Biochemist: The target is a short-chain dehydrogenase from Alcanivoracaceae: MKSLKGKVMVVVDGTSDVGVQMVRALAAEGAAVVVGYAECRVSAETLVDEIIHAGGQAVALRADARQRDDMTTLFSVVREIFGRLDVLVQRAGRSGQRMLVRMSPDARRQHVNALLGVIREALVRTSGLLTVVPTPGAAAAAWVPDHATQPLPAGVLARAVLPAPQALQ

The starting nanobody, numbered sequentially rather than by an antibody scheme, is: QVQLQESGGGLVQAGGSLRLSCAGSGRTSSPNMMAWFRQAPGKEREFVSSIRTSDGRTVYRDSVKGRFTIARDNAANAVYLQMNSLKPEDTAVYYCAAFSQARFNFYWGQGTQVTVSS

Structural biologist: Every structure and every verdict on binding here comes from prediction, not measurement.

Biochemist: What happens with N105G and F106Y in the binder's CDR3?

Structural biologist: N105 grazes target I52 and V59, while F106 rests against target V59, L61 and I81. The variant scores far below the starting sequence and has no reliable pose. Glycine may loosen the loop, or tyrosine's hydroxyl may suit that hydrophobic patch poorly.

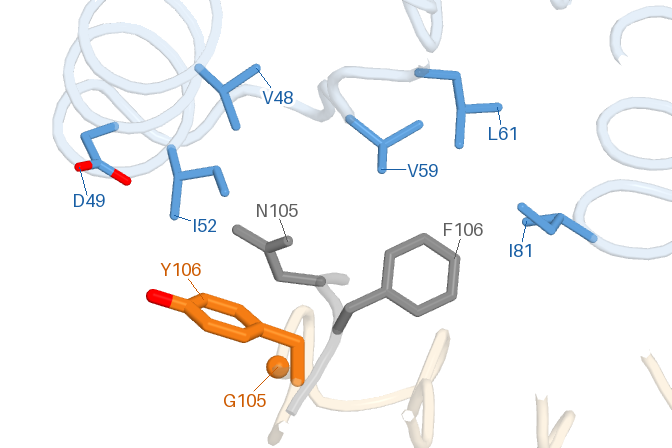
F106Y and N105G overlaid on the parent's pose near target I52, V59, L61 and I81, with old side chains gray, new ones orange and target residues blue. Here and below, any dashes link polar atoms that lie close in one sampled model; only those that persist from model to model count as bonds in the text.

Biochemist: What about R103A in the same loop?

Structural biologist: R103 has no consistent contact with the target. The change is predicted to improve binding, so this becomes the parent sequence. Alanine makes no lasting contact either, leaving the gain unexplained.

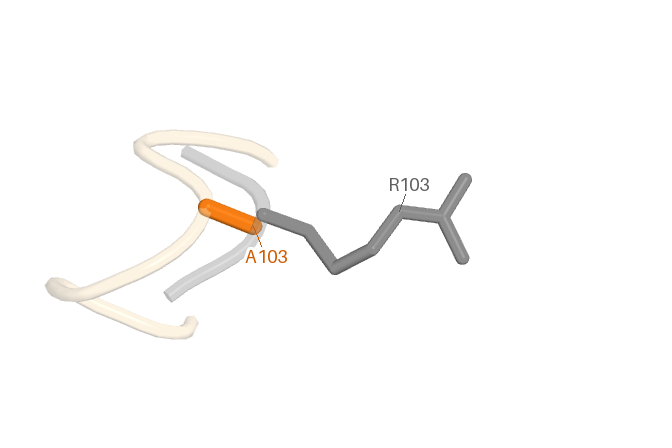
R103A, with no target residue near enough to draw.

Biochemist: And R52K in CDR2, with F104L and N105T?

Structural biologist: R52 forms a salt bridge with target E80, F104 lies against target A32, Q57, A58 and F82, and N105 brushes target V48, I52 and V59. This is a much poorer predicted binder, without a dependable pose. Leucine may cover less surface than the ring, though any of the three changes could be responsible.

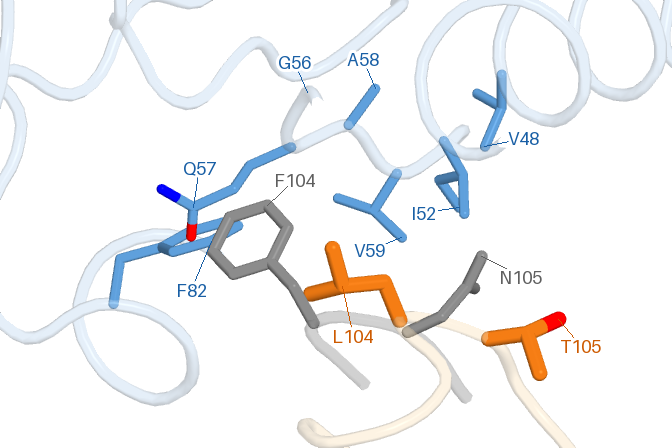
F104L and N105T near target V48, I52, Q57, A58, V59 and F82.

Biochemist: How do R57L and F99K fare?

Structural biologist: R57 in CDR2 pairs with target E80, and F99 in CDR3 touches target I81. The pair is predicted to impair binding severely. No convincing complex emerges, plausibly because a salt bridge disappears while a charge arrives beside a hydrophobic residue.

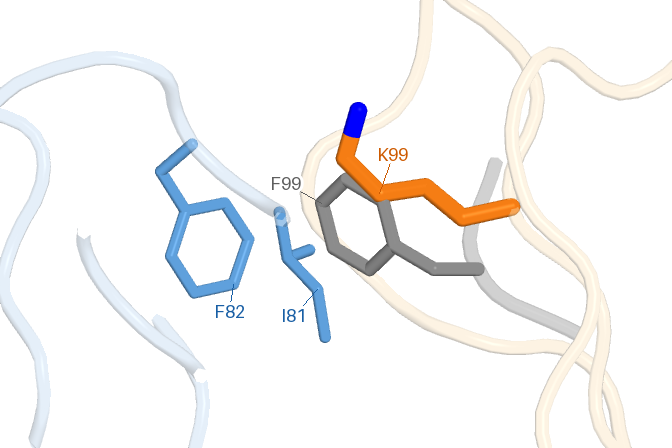
F99K beside target I81 and F82.

Biochemist: What if R52K comes with F104D?

Structural biologist: R52 bridges to target E80, and F104 covers target A32, Q57, A58 and F82. The variant scores far below the parent sequence and cannot be placed with confidence. Burying aspartate on that largely nonpolar surface is probably costly, although R52K may contribute.

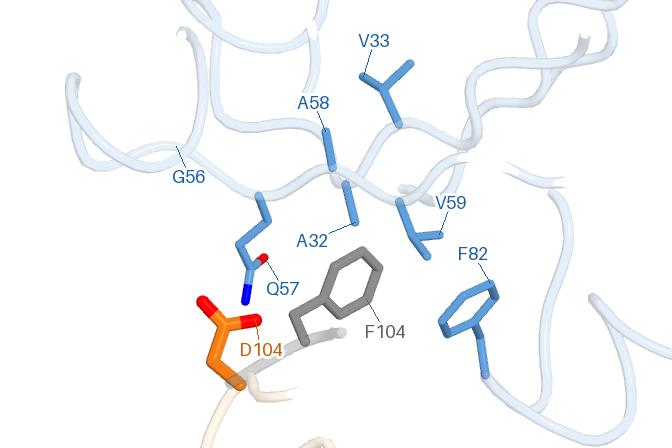
F104D overlaid on the parent's pose near target A32, Q57, A58 and F82.

Biochemist: How about M33D in CDR1 and S50L in CDR2?

Structural biologist: M33 leans on target E80 and I81, while S50 has no stable partner. This is expected to be a stronger binder, and both changes carry forward. L50 now meets target I81, which D33 only skims. Binder R52 and Q101 gain hydrogen bonds to the backbone of target E80 and I81, respectively. The loops may settle better against that helix, but neither change can be credited alone.

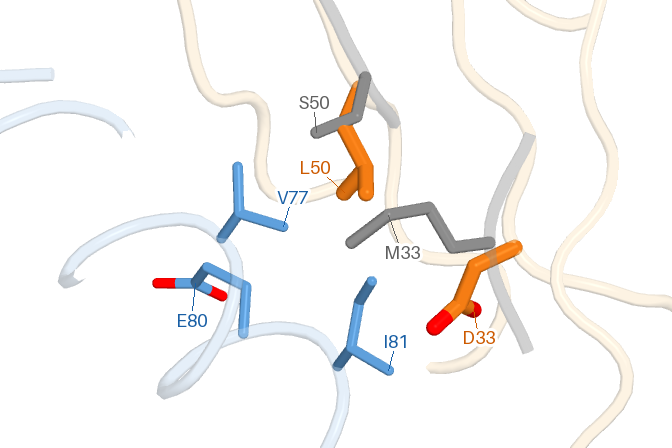
M33D and S50L near target V77, E80 and I81.

Biochemist: What do V59T and F104Q do?

Structural biologist: The binder's V59, in CDR2, sits against target S76 and E80, while F104 covers target A32, Q57, A58, V59 and F82. The variant is expected to be a far weaker binder, and its pose is uncertain. Both changes add polar groups where nonpolar packing may be needed.

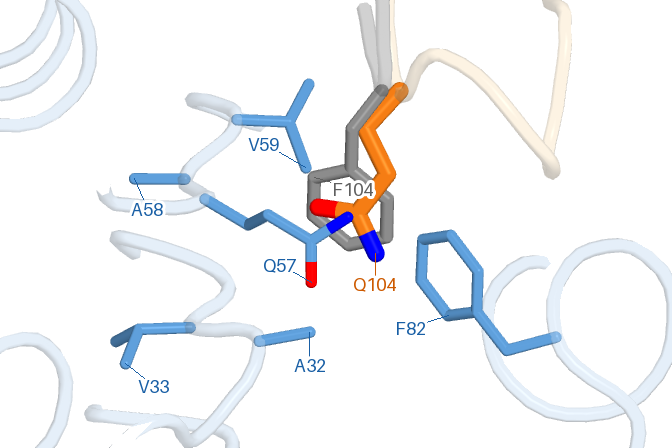
F104Q overlaid on the parent's pose near target A32, Q57, A58, V59 and F82.

Biochemist: And P31I in CDR1 with Q101K in CDR3?

Structural biologist: P31 makes no regular contact, and Q101 hydrogen-bonds to the backbone of target I81. The variant scores above the parent sequence and replaces it. I31 still has no partner, and K101 just grazes target I81 and F82. Binder R61 loses its salt bridge to target D69, and binder D62 its backbone hydrogen bond to that residue. These contacts do not explain the improvement.

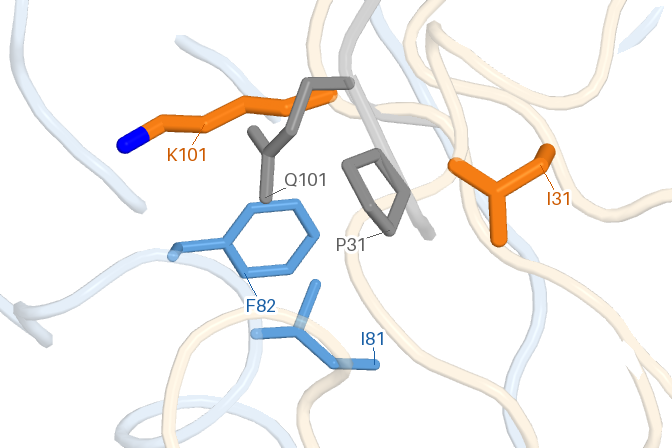
Q101K and P31I, shown with target I81 and F82.

Biochemist: What comes of R57T with F106Y?

Structural biologist: R57 pairs with target E80, and F106 contacts target V59, L61 and I81. Together the changes are predicted to impair binding greatly. T57 hardly reaches E80, and Y106 keeps only I81. Binder R61 regains its bridge to target D69, apparently too little to offset the lost charge pairing and packing.

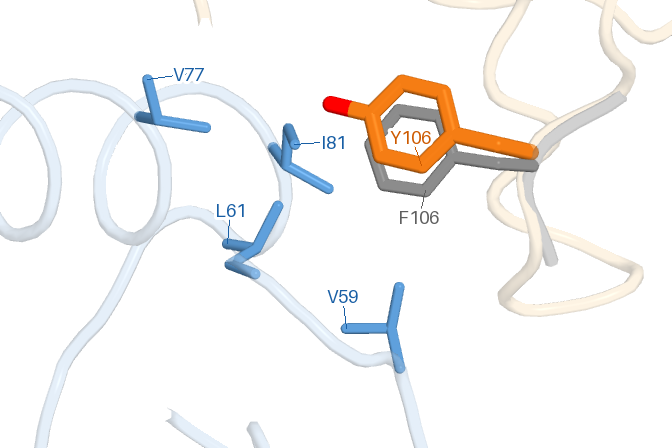
F106Y near target V59, L61, V77 and I81.

Biochemist: Suppose R57Y, F99I and F106Y are combined?

Structural biologist: R57 bridges to target E80, F99 rests on target I81 and F82, and F106 meets target V59, L61 and I81. The result is a far poorer predicted binder with no settled pose. Removing a charge pair while reshaping two hydrophobic contacts may be more than the interface tolerates.

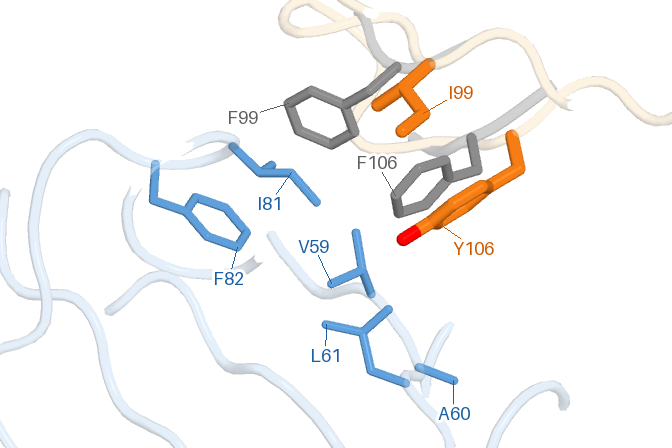
F106Y and F99I near target V59, L61, I81 and F82.

Biochemist: What about V59R and K101M?

Structural biologist: Binder V59 touches target E80, and K101 brushes target I81 and F82. This variant scores far below the parent sequence and yields no trustworthy complex. Arginine could in principle pair with E80, but it may crowd binder R52 and R57, which already do. The effect of K101M cannot be separated.

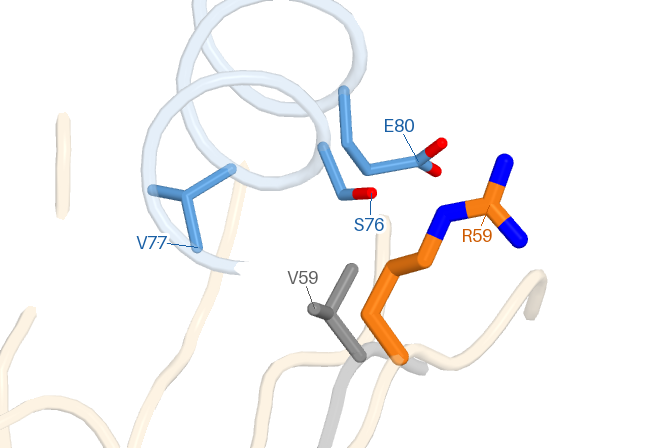
Binder V59R beside target S76, V77 and E80.

Biochemist: How does the combination of R52A, K101R and F106W fare?

Structural biologist: R52 holds target E80 by a salt bridge and a hydrogen bond to its backbone. K101 skims target I81 and F82, and F106 lies on target V59, L61 and I81. The variant scores about level with the parent sequence, which stays. A52 scarcely reaches E80 and W106 keeps only I81, but R101 hydrogen-bonds to the I81 backbone, perhaps compensating.

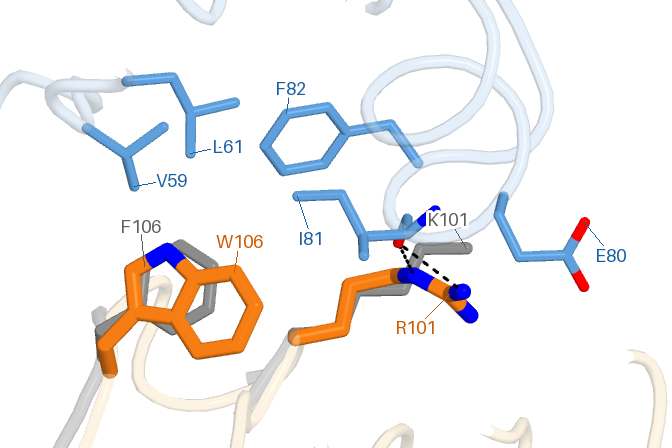
F106W and K101R near target V59, L61, E80, I81 and F82.

Biochemist: And R57S, F99W and F104I?

Structural biologist: R57 pairs with target E80, F99 contacts target I81 and F82, and F104 spans target A32, Q57, A58, V59 and F82. This is expected to be a much weaker binder, with no reliable placement. Both replacements for phenylalanine remain hydrophobic, so shape may matter, though losing the salt bridge could also account for it.

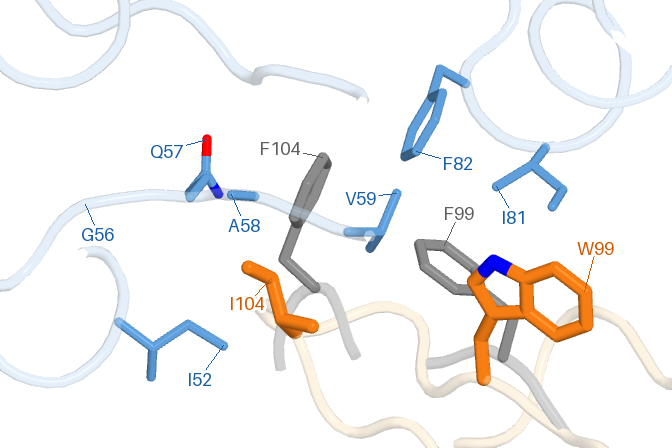
F104I and F99W overlaid on the parent's pose near target Q57, A58, V59, I81 and F82.

Biochemist: What happens with L50S, T53L and N105R?

Structural biologist: L50 touches target I81, T53 in CDR2 has no consistent contact, and N105 grazes target V59. The variant is a better predicted binder and becomes the parent sequence. The restored serine still meets I81, so leucine seems dispensable there. L53 finds no partner, and R105 only brushes V59. In the binder's framework, E44 gains contact with target Y37, and R61 lies against target D69 and forms a salt bridge with it. A subtle shift in seating may be the benefit.

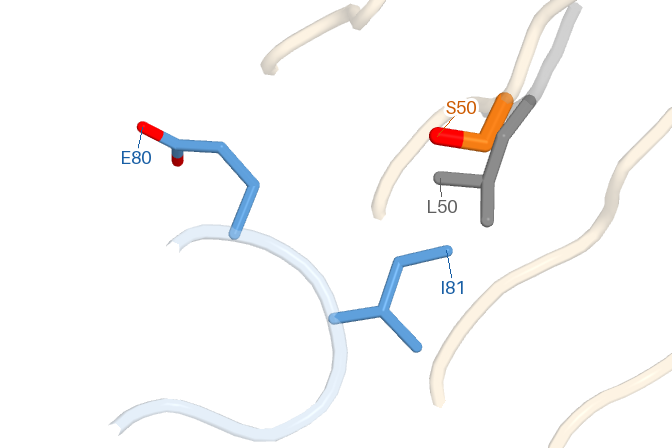
L50S beside target E80 and I81.

Biochemist: What does S50E do alone?

Structural biologist: S50 sits against target I81. The change is predicted to impair binding sharply. Glutamate keeps that contact but brings negative charge close to target E80. Binder R57 loses its packing and salt bridge with E80, and binder R52 loses its hydrogen bond to the E80 backbone. Repulsion probably disrupts this cluster.

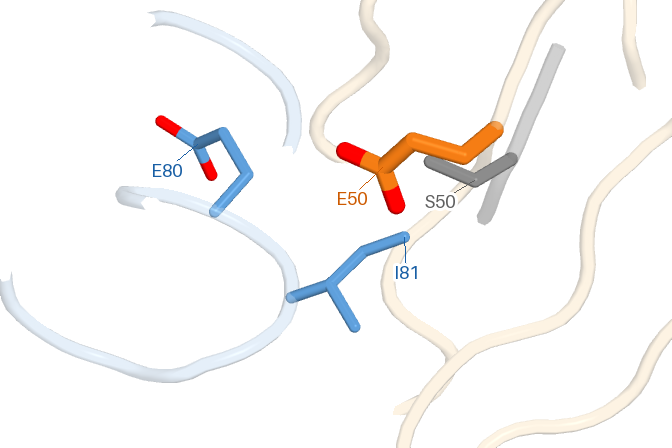
S50E beside target E80 and I81.

Biochemist: And F99A with F104H?

Structural biologist: F99 rests on target I81 and F82, and F104 on target A32, Q57, A58, V59 and F82. The variant scores far below the parent sequence, with no credible pose. Alanine removes one ring and histidine makes the other more polar, probably undermining the packing around F82.

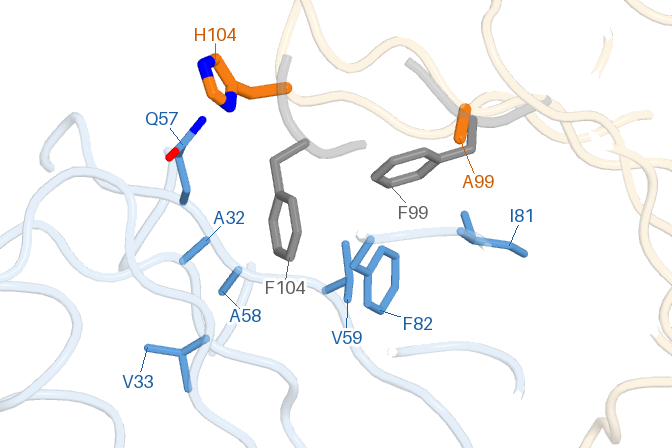
F104H and F99A overlaid on the parent's pose near target A32, Q57, V59, I81 and F82.

Biochemist: Which design is best overall?

Structural biologist: The one carrying P31I, M33D, T53L, Q101K, R103A and N105R, with position 50 back to serine. It scores far above the start, and its interface is confidently predicted: QVQLQESGGGLVQAGGSLRLSCAGSGRTSSINDMAWFRQAPGKEREFVSSIRLSDGRTVYRDSVKGRFTIARDNAANAVYLQMNSLKPEDTAVYYCAAFSKAAFRFYWGQGTQVTVSS

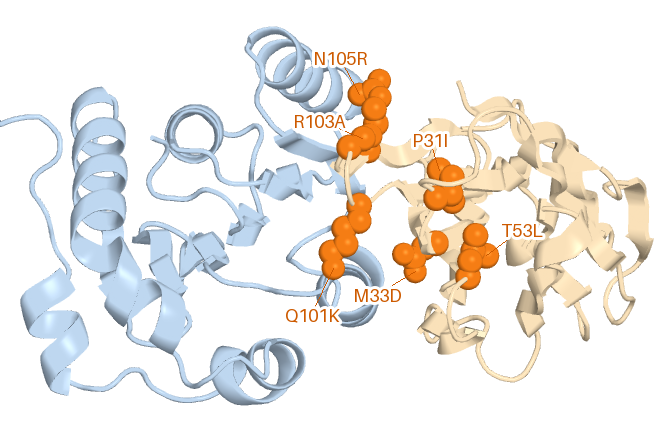
The final complex, with the target pale blue, the binder pale orange and side chains that differ from the start as orange spheres.

Biochemist: So what does this target want from a binder?

Structural biologist: The predictions favor phenylalanines at binder positions 99, 104 and 106, gathered around target I81, F82 and the neighboring strands. They also favor arginines at 57 and 52 to pair with target E80, with valine at 59 and an uncharged residue at 50 alongside. In the framework, F37 and F47 cover target L61, T73 and V77, while E44, R45 and R61 pair with target R41, E45 and the D69 and D70 pair, respectively, though no variant tests these positions.

The predictions argue most directly against glutamate at 50. Every variant replacing binder F99, F104, R57 or V59, or carrying F106Y, also scores far lower, although always with other changes present. R52A and F106W are tolerated together with K101R. The predicted gains come from keeping the aromatic cluster and the arginines at target E80, while varying the positions around them.